# Minibinder design against a Corynebacterium helix-turn-helix protein

The target, a helix-turn-helix domain-containing protein from Corynebacterium: MTRREARSVVWDALGKPGVLVLTVADMARVTGLSEKSVRRRVDAGEIRSSSEFDGKRIRIPIDEAVRYCMV

The starting binder, 93 residues long: SLKKLGEEVAQLVIEASDQVYDEDASEETKKLYNKLRLHFVHFSDPEVQAHKNDKFVKRLKELKEEIEKLDNPLLIKLAKKLYDEVLEVRANN

Here is the predicted structure of the unmutated complex.
């Protein structure tokens, strides 16, 4: 599966075509993880997010979600 | 307008992601792209108002200058457009 194909799958799963930024809830839905598990993985640096700027706001780039789901 | 600039940046983010990963870009290029995409994501959050944070703007300018040293026209274009959008929003808000 190519990255473009995986991105389309993520958009379809979310029902948000073209979205570039995911919330914790979006990431949980795409990965099948709980929101708590997503937050834990963000805190651990396993999921890269905007929290690297302020430590609290979690916004996840679409291609980070794609990267994470393709593993 | 801000909407037009925002649409151009969003399209460039998609194109840059595809290029960086499809072409198996160098580790330096991947590192700088990763920093740039996180600046975009942080700026995109309306509750953050990143354009008002002098440190964020300074770091983005420095990142843009690092990216301008790469031989990667698409990533350079993205960095310049994102910085321009941040400055435009800062000047008007």
């Amino acid at each position: 599966m190519t990255r473009r194909e995986a991105r389309s799958v993520v958009w379809d799963a979310l029902g948000k075509p073209g979205v570039l930024v995911l919330t914790v809830a979006d990431m949980a839905r795409v990965t099948g993880l709980s929101e708590k598990s997503v937050r834990r993985r963000v805190d651990a640096g396993e999921i890269r997010s905007s929290s690297e700027f302020d430590g609290k706001r979690i916004r996840i780039p679409i291609d980070e979600a794609v990267r994470y789901c393709m593993v | 307008s801000l909407k037009k600039l925002g649409e151009e940046v969003a399209q460039l983010v998609i194109e840059a992601s595809d290029q960086v990963y499809d072409e198996d870009a160098s580790e330096e290029t991947k590192k700088l792209y990763n920093k740039l995409r996180l600046h975009f994501v942080h700026f995109s959050d309306p509750e953050v108002q990143a354009h008002k944070n002098d440190k964020f703007v300074k770091r983005l300018k420095e990142l843009k200058e690092e990216i301008e040293k790469l031989d990667n026209p698409l990533l350079i274009k993205l960095a310049k457009k994102l910085y321009d959008e941040v400055l435009e929003v800062r000047a008007n808000n």

The site on the target combines a nonpolar patch (Leu20, Val21, Pro61), the ring of Phe53, the acidic Asp63 and several arginines (Arg3, Arg4, Arg7, Arg48, Arg57, Arg59). The binder meets it mainly with its first two helices and the loop after helix 2. All structures and outcomes here are computed predictions, untested by experiment.

## 1. Positions 37 and 42

The variant with glutamine in place of Arg37 and alanine in place of His42, both in helix 2, shows improved predicted binding. Arg37 forms salt bridges with target Asp63 and Glu64. Gln37 gives these up but hydrogen-bonds to both target Arg48 and Asp63, as an amide that both donates and accepts can. Ala42 keeps the histidine's contact with target Phe53, and binder Asn34 gains a backbone hydrogen bond to target Arg48. This comparison cannot separate the mutations, and both carry forward into the running best.

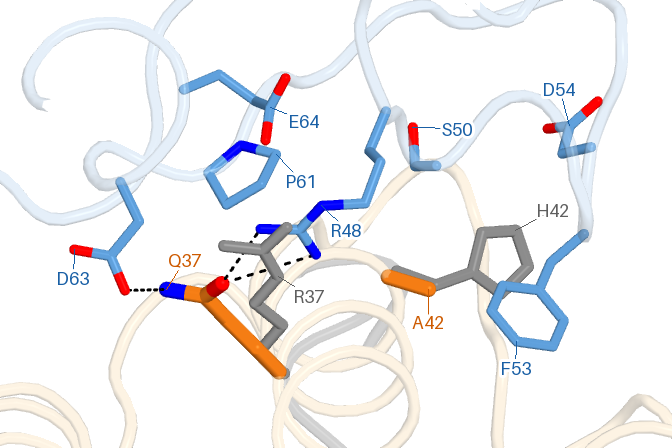
Glutamine in place of Arg37 and alanine in place of His42 near target Arg48, Phe53, Pro61 and Asp63, with old side chains gray, new ones orange and target residues blue. Each close-up shows one of several predicted models, with close polar atoms joined by dashes; the text follows the consensus of the predictions, so the two can differ.

## 2. Positions 34 and 59

With glutamine in place of Asn34 and leucine in place of the binder's Arg59, the modelled interaction keeps roughly the strength of the running best. Gln34 still lies against target Arg48, although the hydrogen bonds to it from positions 34 and 37 disappear. Leu59, in helix 3, drops only glancing contacts. A new salt bridge from binder Asp22 to target Arg4 may offset the losses. Neither mutation is kept.

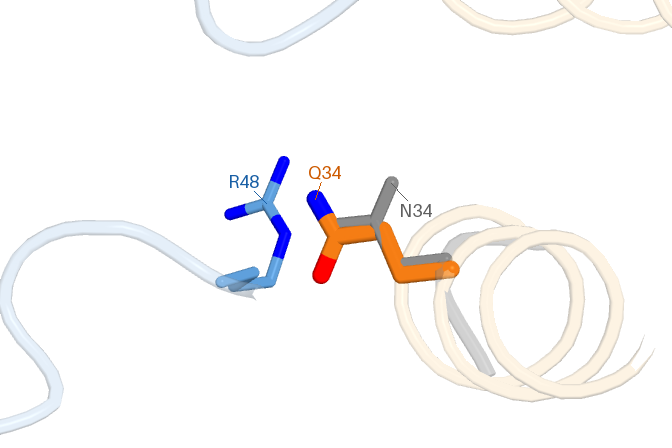
Glutamine in place of Asn34, beside target Arg48.

## 3. Positions 18 and 41

Applied to the running best, glutamate in place of Asp18 and isoleucine in place of Val41 strongly disfavor predicted binding. Glu18, in helix 1, pairs with target Arg4 as well as Arg7. Ile41 keeps target Val21 and Pro61 but trades Arg59 for Ser50. Its extra carbon may crowd a snug site, though the contacts hardly explain so large a drop, and either mutation could be responsible.

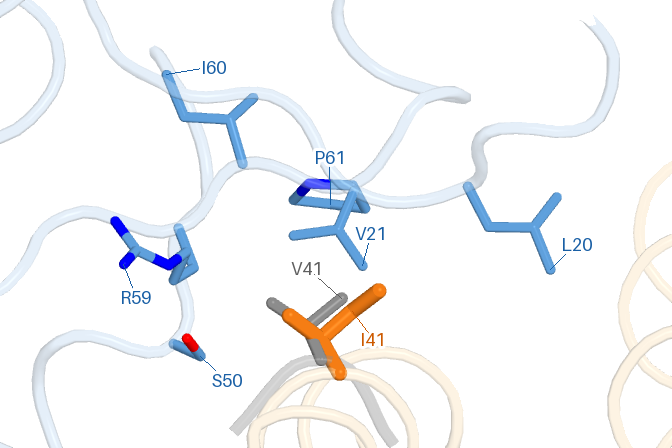
Isoleucine in place of Val41, among target Val21, Ser50, Arg59 and Pro61.

## 4. Position 47

Grafting aspartate in place of Glu47 onto the running best leaves its predicted grip about unchanged. The shorter loop side chain only grazes target Arg57, where glutamate forms a salt bridge, and binder Asp45 loses its bridge to that arginine too. These charge pairs apparently contribute little, and Glu47 stays.

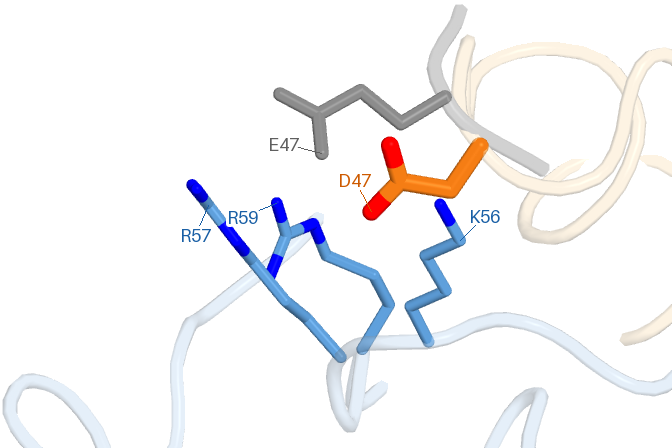
Aspartate in place of Glu47, near target Lys56, Arg57 and Arg59.

## 5. Position 45

The computed effect of tyrosine in place of Asp45 on binding is detrimental. The loop aspartate forms salt bridges with target Arg57 and Arg59. Tyrosine rests against both and hydrogen-bonds to the latter, while binder Glu47 loses its own bridge. A neutral ring probably cannot replace a negative charge between these arginines.

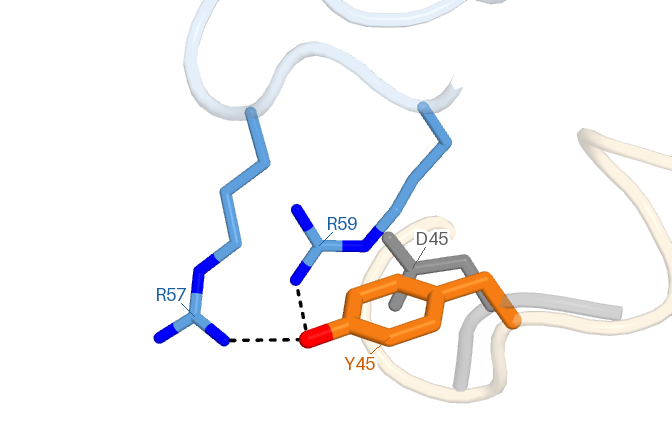
Tyrosine in place of Asp45, with target Arg57 and Arg59.

## 6. Position 51

With tyrosine in place of His51, predicted engagement of the target persists essentially unchanged. Neither ring makes lasting contact with the target from this loop position, and the histidine stays.

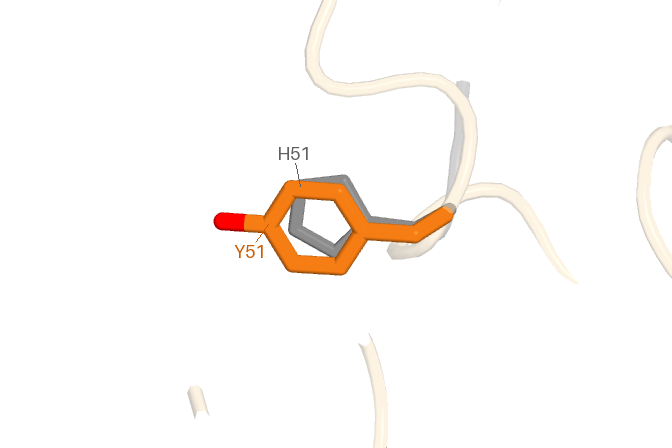
Tyrosine in place of His51, with no target residue close enough to draw.

## 7. Positions 21 and 41

The variant with phenylalanine in place of Tyr21 and proline in place of Val41 shows greatly reduced predicted binding. It has no reliably modelled placement, so its contacts cannot be read. In the running best, Tyr21 lies against target Arg3, and Val41 against target Val21, Arg59 and Pro61. Proline lacks a backbone NH and may distort helix 2, but the lost tyrosine hydroxyl could also contribute.

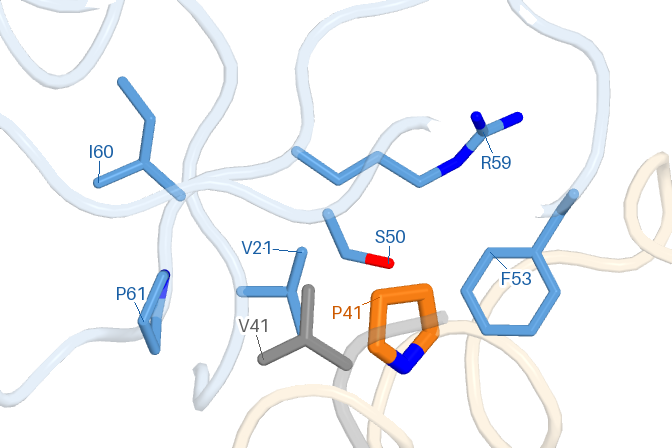
Proline in place of Val41, with target Val21, Arg59 and Pro61.

## 8. Positions 14 and 38

With aspartate in place of Ile14 and methionine in place of Leu38, the predicted interaction loses much strength against the running best. Asp14 swaps nonpolar contact with target Leu20 for a salt bridge to Arg7. Met38 touches target Arg48, Ser49 and Pro61 as leucine does, while binder Tyr33 and Asn34 lose hydrogen bonds. Uncovering Leu20 is a plausible cost, though not an isolated one.

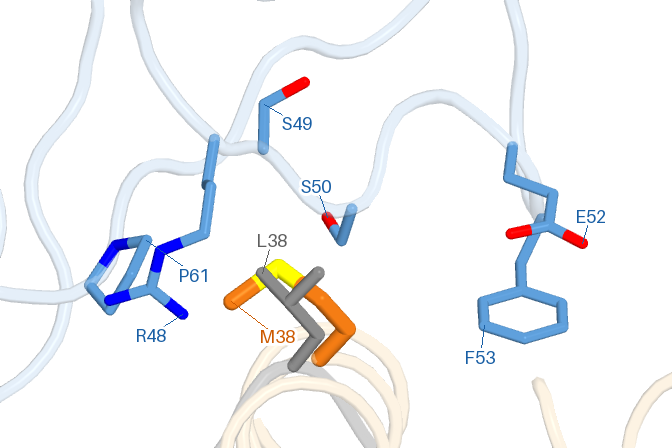
Methionine in place of Leu38, near target Arg48, Ser49 and Pro61.

## 9. Positions 14 and 44

Applied to the running best, tryptophan in place of Ile14 and isoleucine in place of Ser44 heavily disfavor modelled binding. Trp14 keeps target Leu20 and also reaches Arg7, Trp11 and Gly18. Ile44 presses on target Val21, which serine only brushes. Despite the added contact, one or both side chains may be too bulky for the helices to seat well.

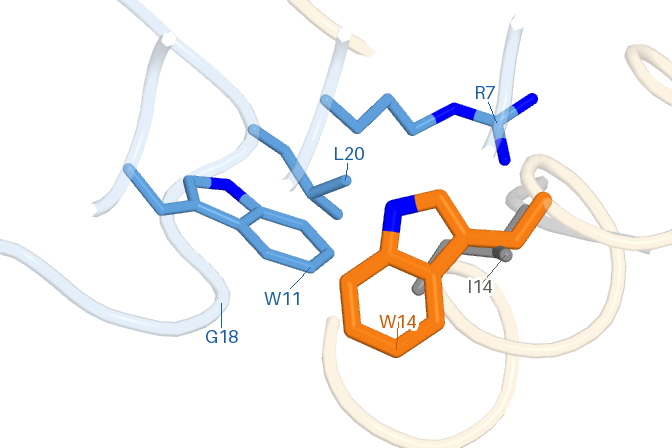
Tryptophan in place of Ile14, among target Arg7, Trp11, Gly18 and Leu20.

## 10. Position 37

Putting arginine in place of Gln37 greatly loosens the running best's predicted grip. The model no longer settles on a binding mode, whereas glutamine links target Arg48 and Asp63. This reversal isolates position 37 and shows that glutamine is favored when Ala42 is present. Arginine can pair with Asp63, as in the starting design, but may sit poorly near the positive Arg48.

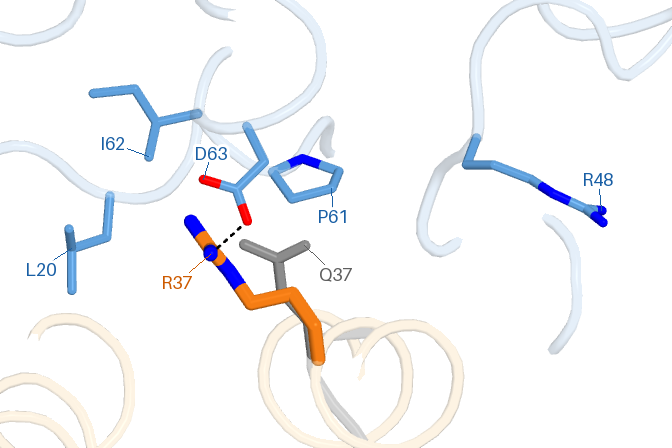
Arginine in place of Gln37, near target Arg48, Pro61 and Asp63.

## 11. Positions 33 and 45

The predicted effect of isoleucine in place of Tyr33 and glycine in place of Asp45 is strongly detrimental. Isoleucine cannot make the tyrosine's hydrogen bond to target Asp63, and glycine gives up the salt bridges to target Arg57 and Arg59. The result again fits a need for charge at position 45, though the blame cannot be divided.

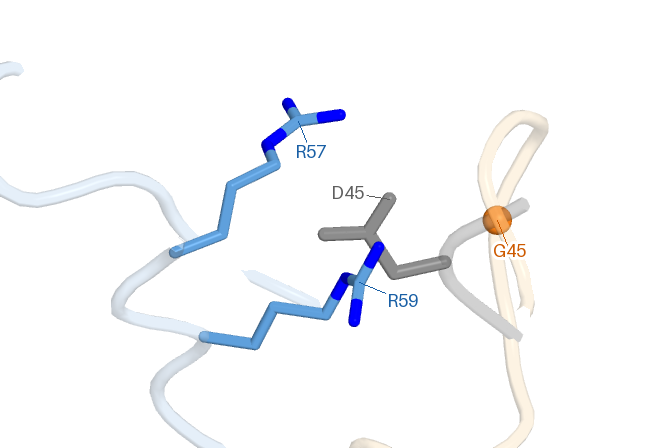
Glycine in place of Asp45, with target Arg57 and Arg59.

## 12. Position 59

With histidine in place of the binder's Arg59, computed engagement remains much the same. The arginine only skims target Glu52 and Phe53, and histidine makes no lasting contact. As with leucine here, little seems to be at stake, and the arginine stays.

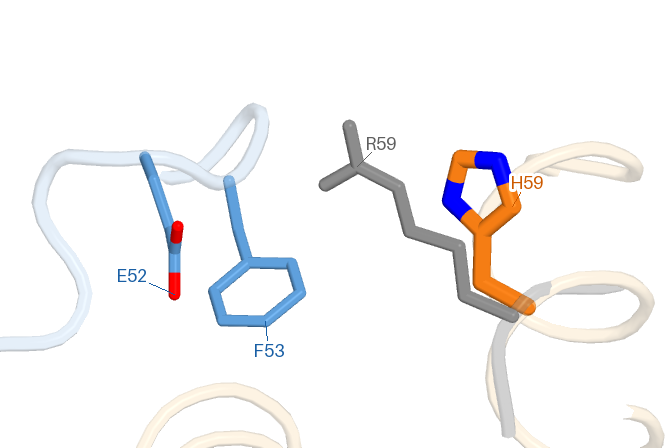
Histidine in place of binder Arg59, near target Glu52 and Phe53.

## 13. Position 10

The variant with glutamine in place of Ala10 shows about unchanged predicted binding. The longer side chain reaches from helix 1 onto target Leu20, which alanine scarcely meets. A polar group probably gains little against leucine, and it is not adopted.

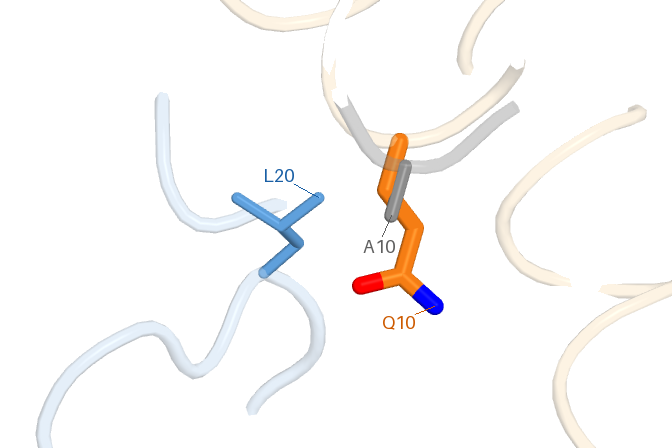
Glutamine in place of Ala10, beside target Leu20.

## 14. Positions 33 and 40

With arginine in place of Tyr33 and tryptophan in place of Phe40, the modelled interaction falls far below the strength of the running best. No dependable arrangement of the complex emerges. The mutations replace a hydrogen-bond partner of target Asp63 and a ring that covers target Leu20. Tryptophan may not fit, or arginine may be unwelcome on this arginine-rich surface.

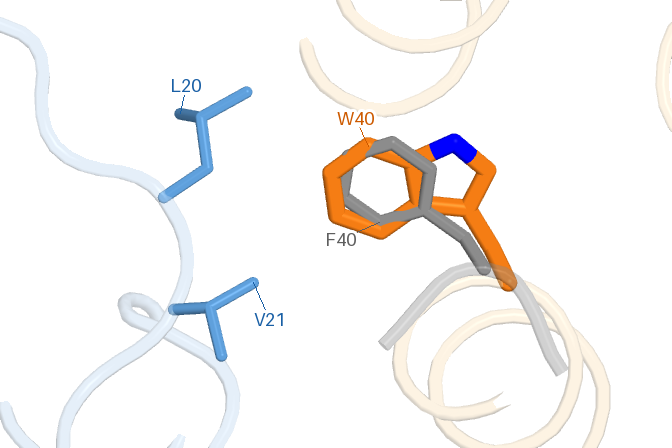
Tryptophan in place of Phe40, near target Leu20 and Val21.

## 15. Position 50

Applied to the running best, tyrosine in place of Ala50 favors predicted binding. Alanine makes no stable contact from this loop, whereas tyrosine reaches target Phe53. Aromatic contact likely explains the gain, which comes despite losing the salt bridge from binder Glu47 to target Arg57. This variant becomes the running best.

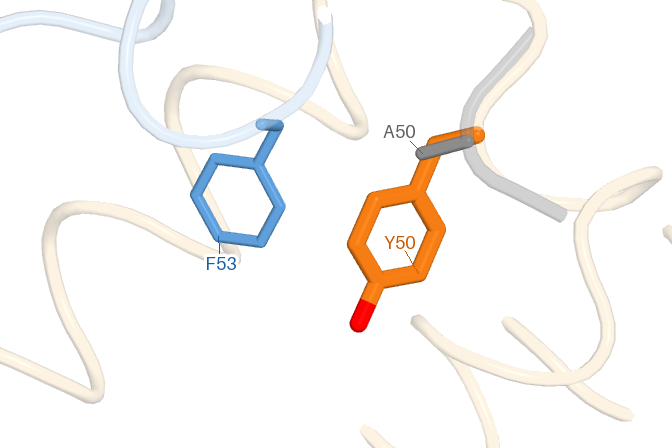
Tyrosine in place of Ala50, beside target Phe53.

## 16. Position 25

Grafting glutamate in place of Ala25 onto the running best leaves its computed grip much as it is. Neither residue engages the target from the loop after helix 1, so the added charge seems to find no partner. Ala25 stays.

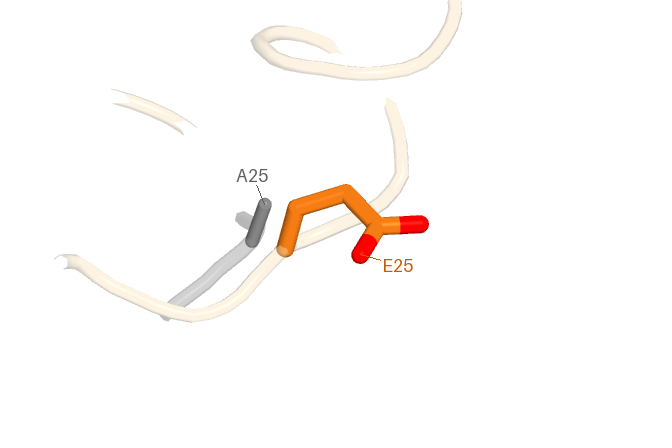
Glutamate in place of Ala25, with no target residue close enough to draw.

## 17. Positions 10 and 70

The predicted effect of serine in place of Ala10 and valine in place of Leu70 is about neutral. Serine, like alanine, only grazes target Leu20, and loop position 70 stays clear of the interface. Neither mutation is kept.

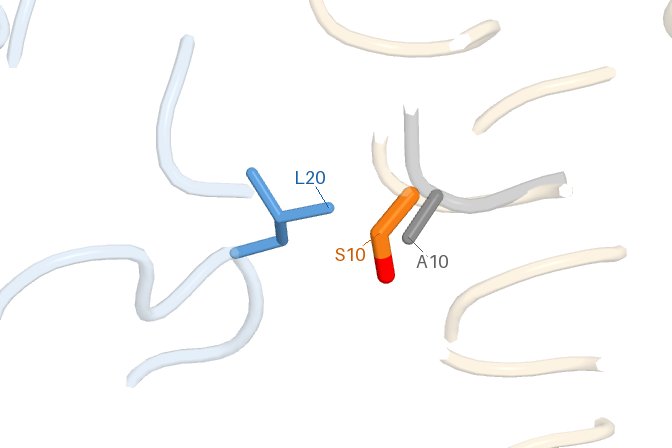
Serine in place of Ala10, near target Leu20.

## 18. Positions 13 and 17

With threonine in place of Val13 and asparagine in place of Ser17, predicted engagement holds about steady. Thr13 makes firmer contact with target Leu20, and Asn17 keeps the hydrogen bond to target Asp63 while adding one to Arg7. Binder Tyr33 loses its bond to Asp63, so gains and losses may cancel. Neither mutation carries forward.

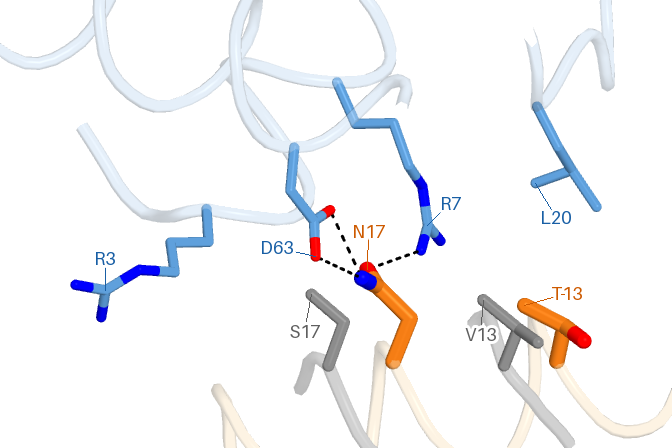
Asparagine in place of Ser17 and threonine in place of Val13, with target Arg7, Leu20 and Asp63.

## The best design

The best design comes from variant 15 and carries Gln37, Ala42 and Tyr50. Its interface is modelled with confidence, and it is predicted to bind far better than the starting design.

Its sequence: SLKKLGEEVAQLVIEASDQVYDEDASEETKKLYNKLQLHFVAFSDPEVQYHKNDKFVKRLKELKEEIEKLDNPLLIKLAKKLYDEVLEVRANN

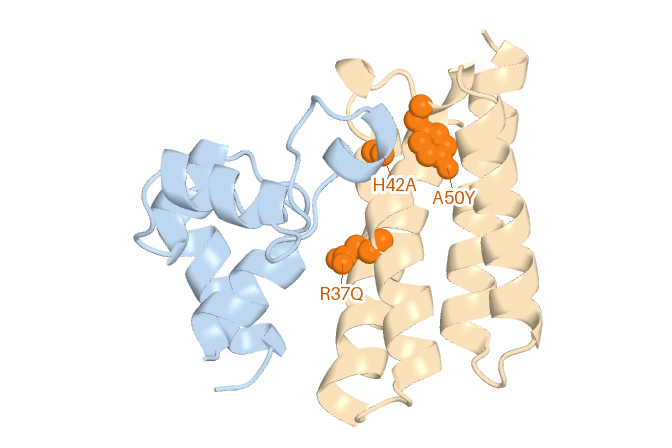
The whole final complex, with the target pale blue, the binder pale orange and side chains that differ from the start as orange spheres.

## What this target wants

The predictions favor a neutral amide at binder position 37 between target Arg48 and Asp63, an acid at 45 between target Arg57 and Arg59, and an aromatic ring at 50 against target Phe53. Single mutations support each choice.

The remaining evidence comes from contacts and paired mutations. It favors keeping binder Ile14, Leu38, Phe40 and Val41 over the nonpolar patch, Ser17 and Tyr33 as hydrogen-bond donors to target Asp63, and Asp18 facing target Arg4 and Arg7. Binder positions 10, 25, 47, 51 and 59 tolerate the substitutions tried.

The predictions argue against arginine at 37 and loss of the charge at 45. Less certainly, they warn against extra bulk, charge or proline at the nonpolar patch, where added contacts do not guarantee stronger predicted binding.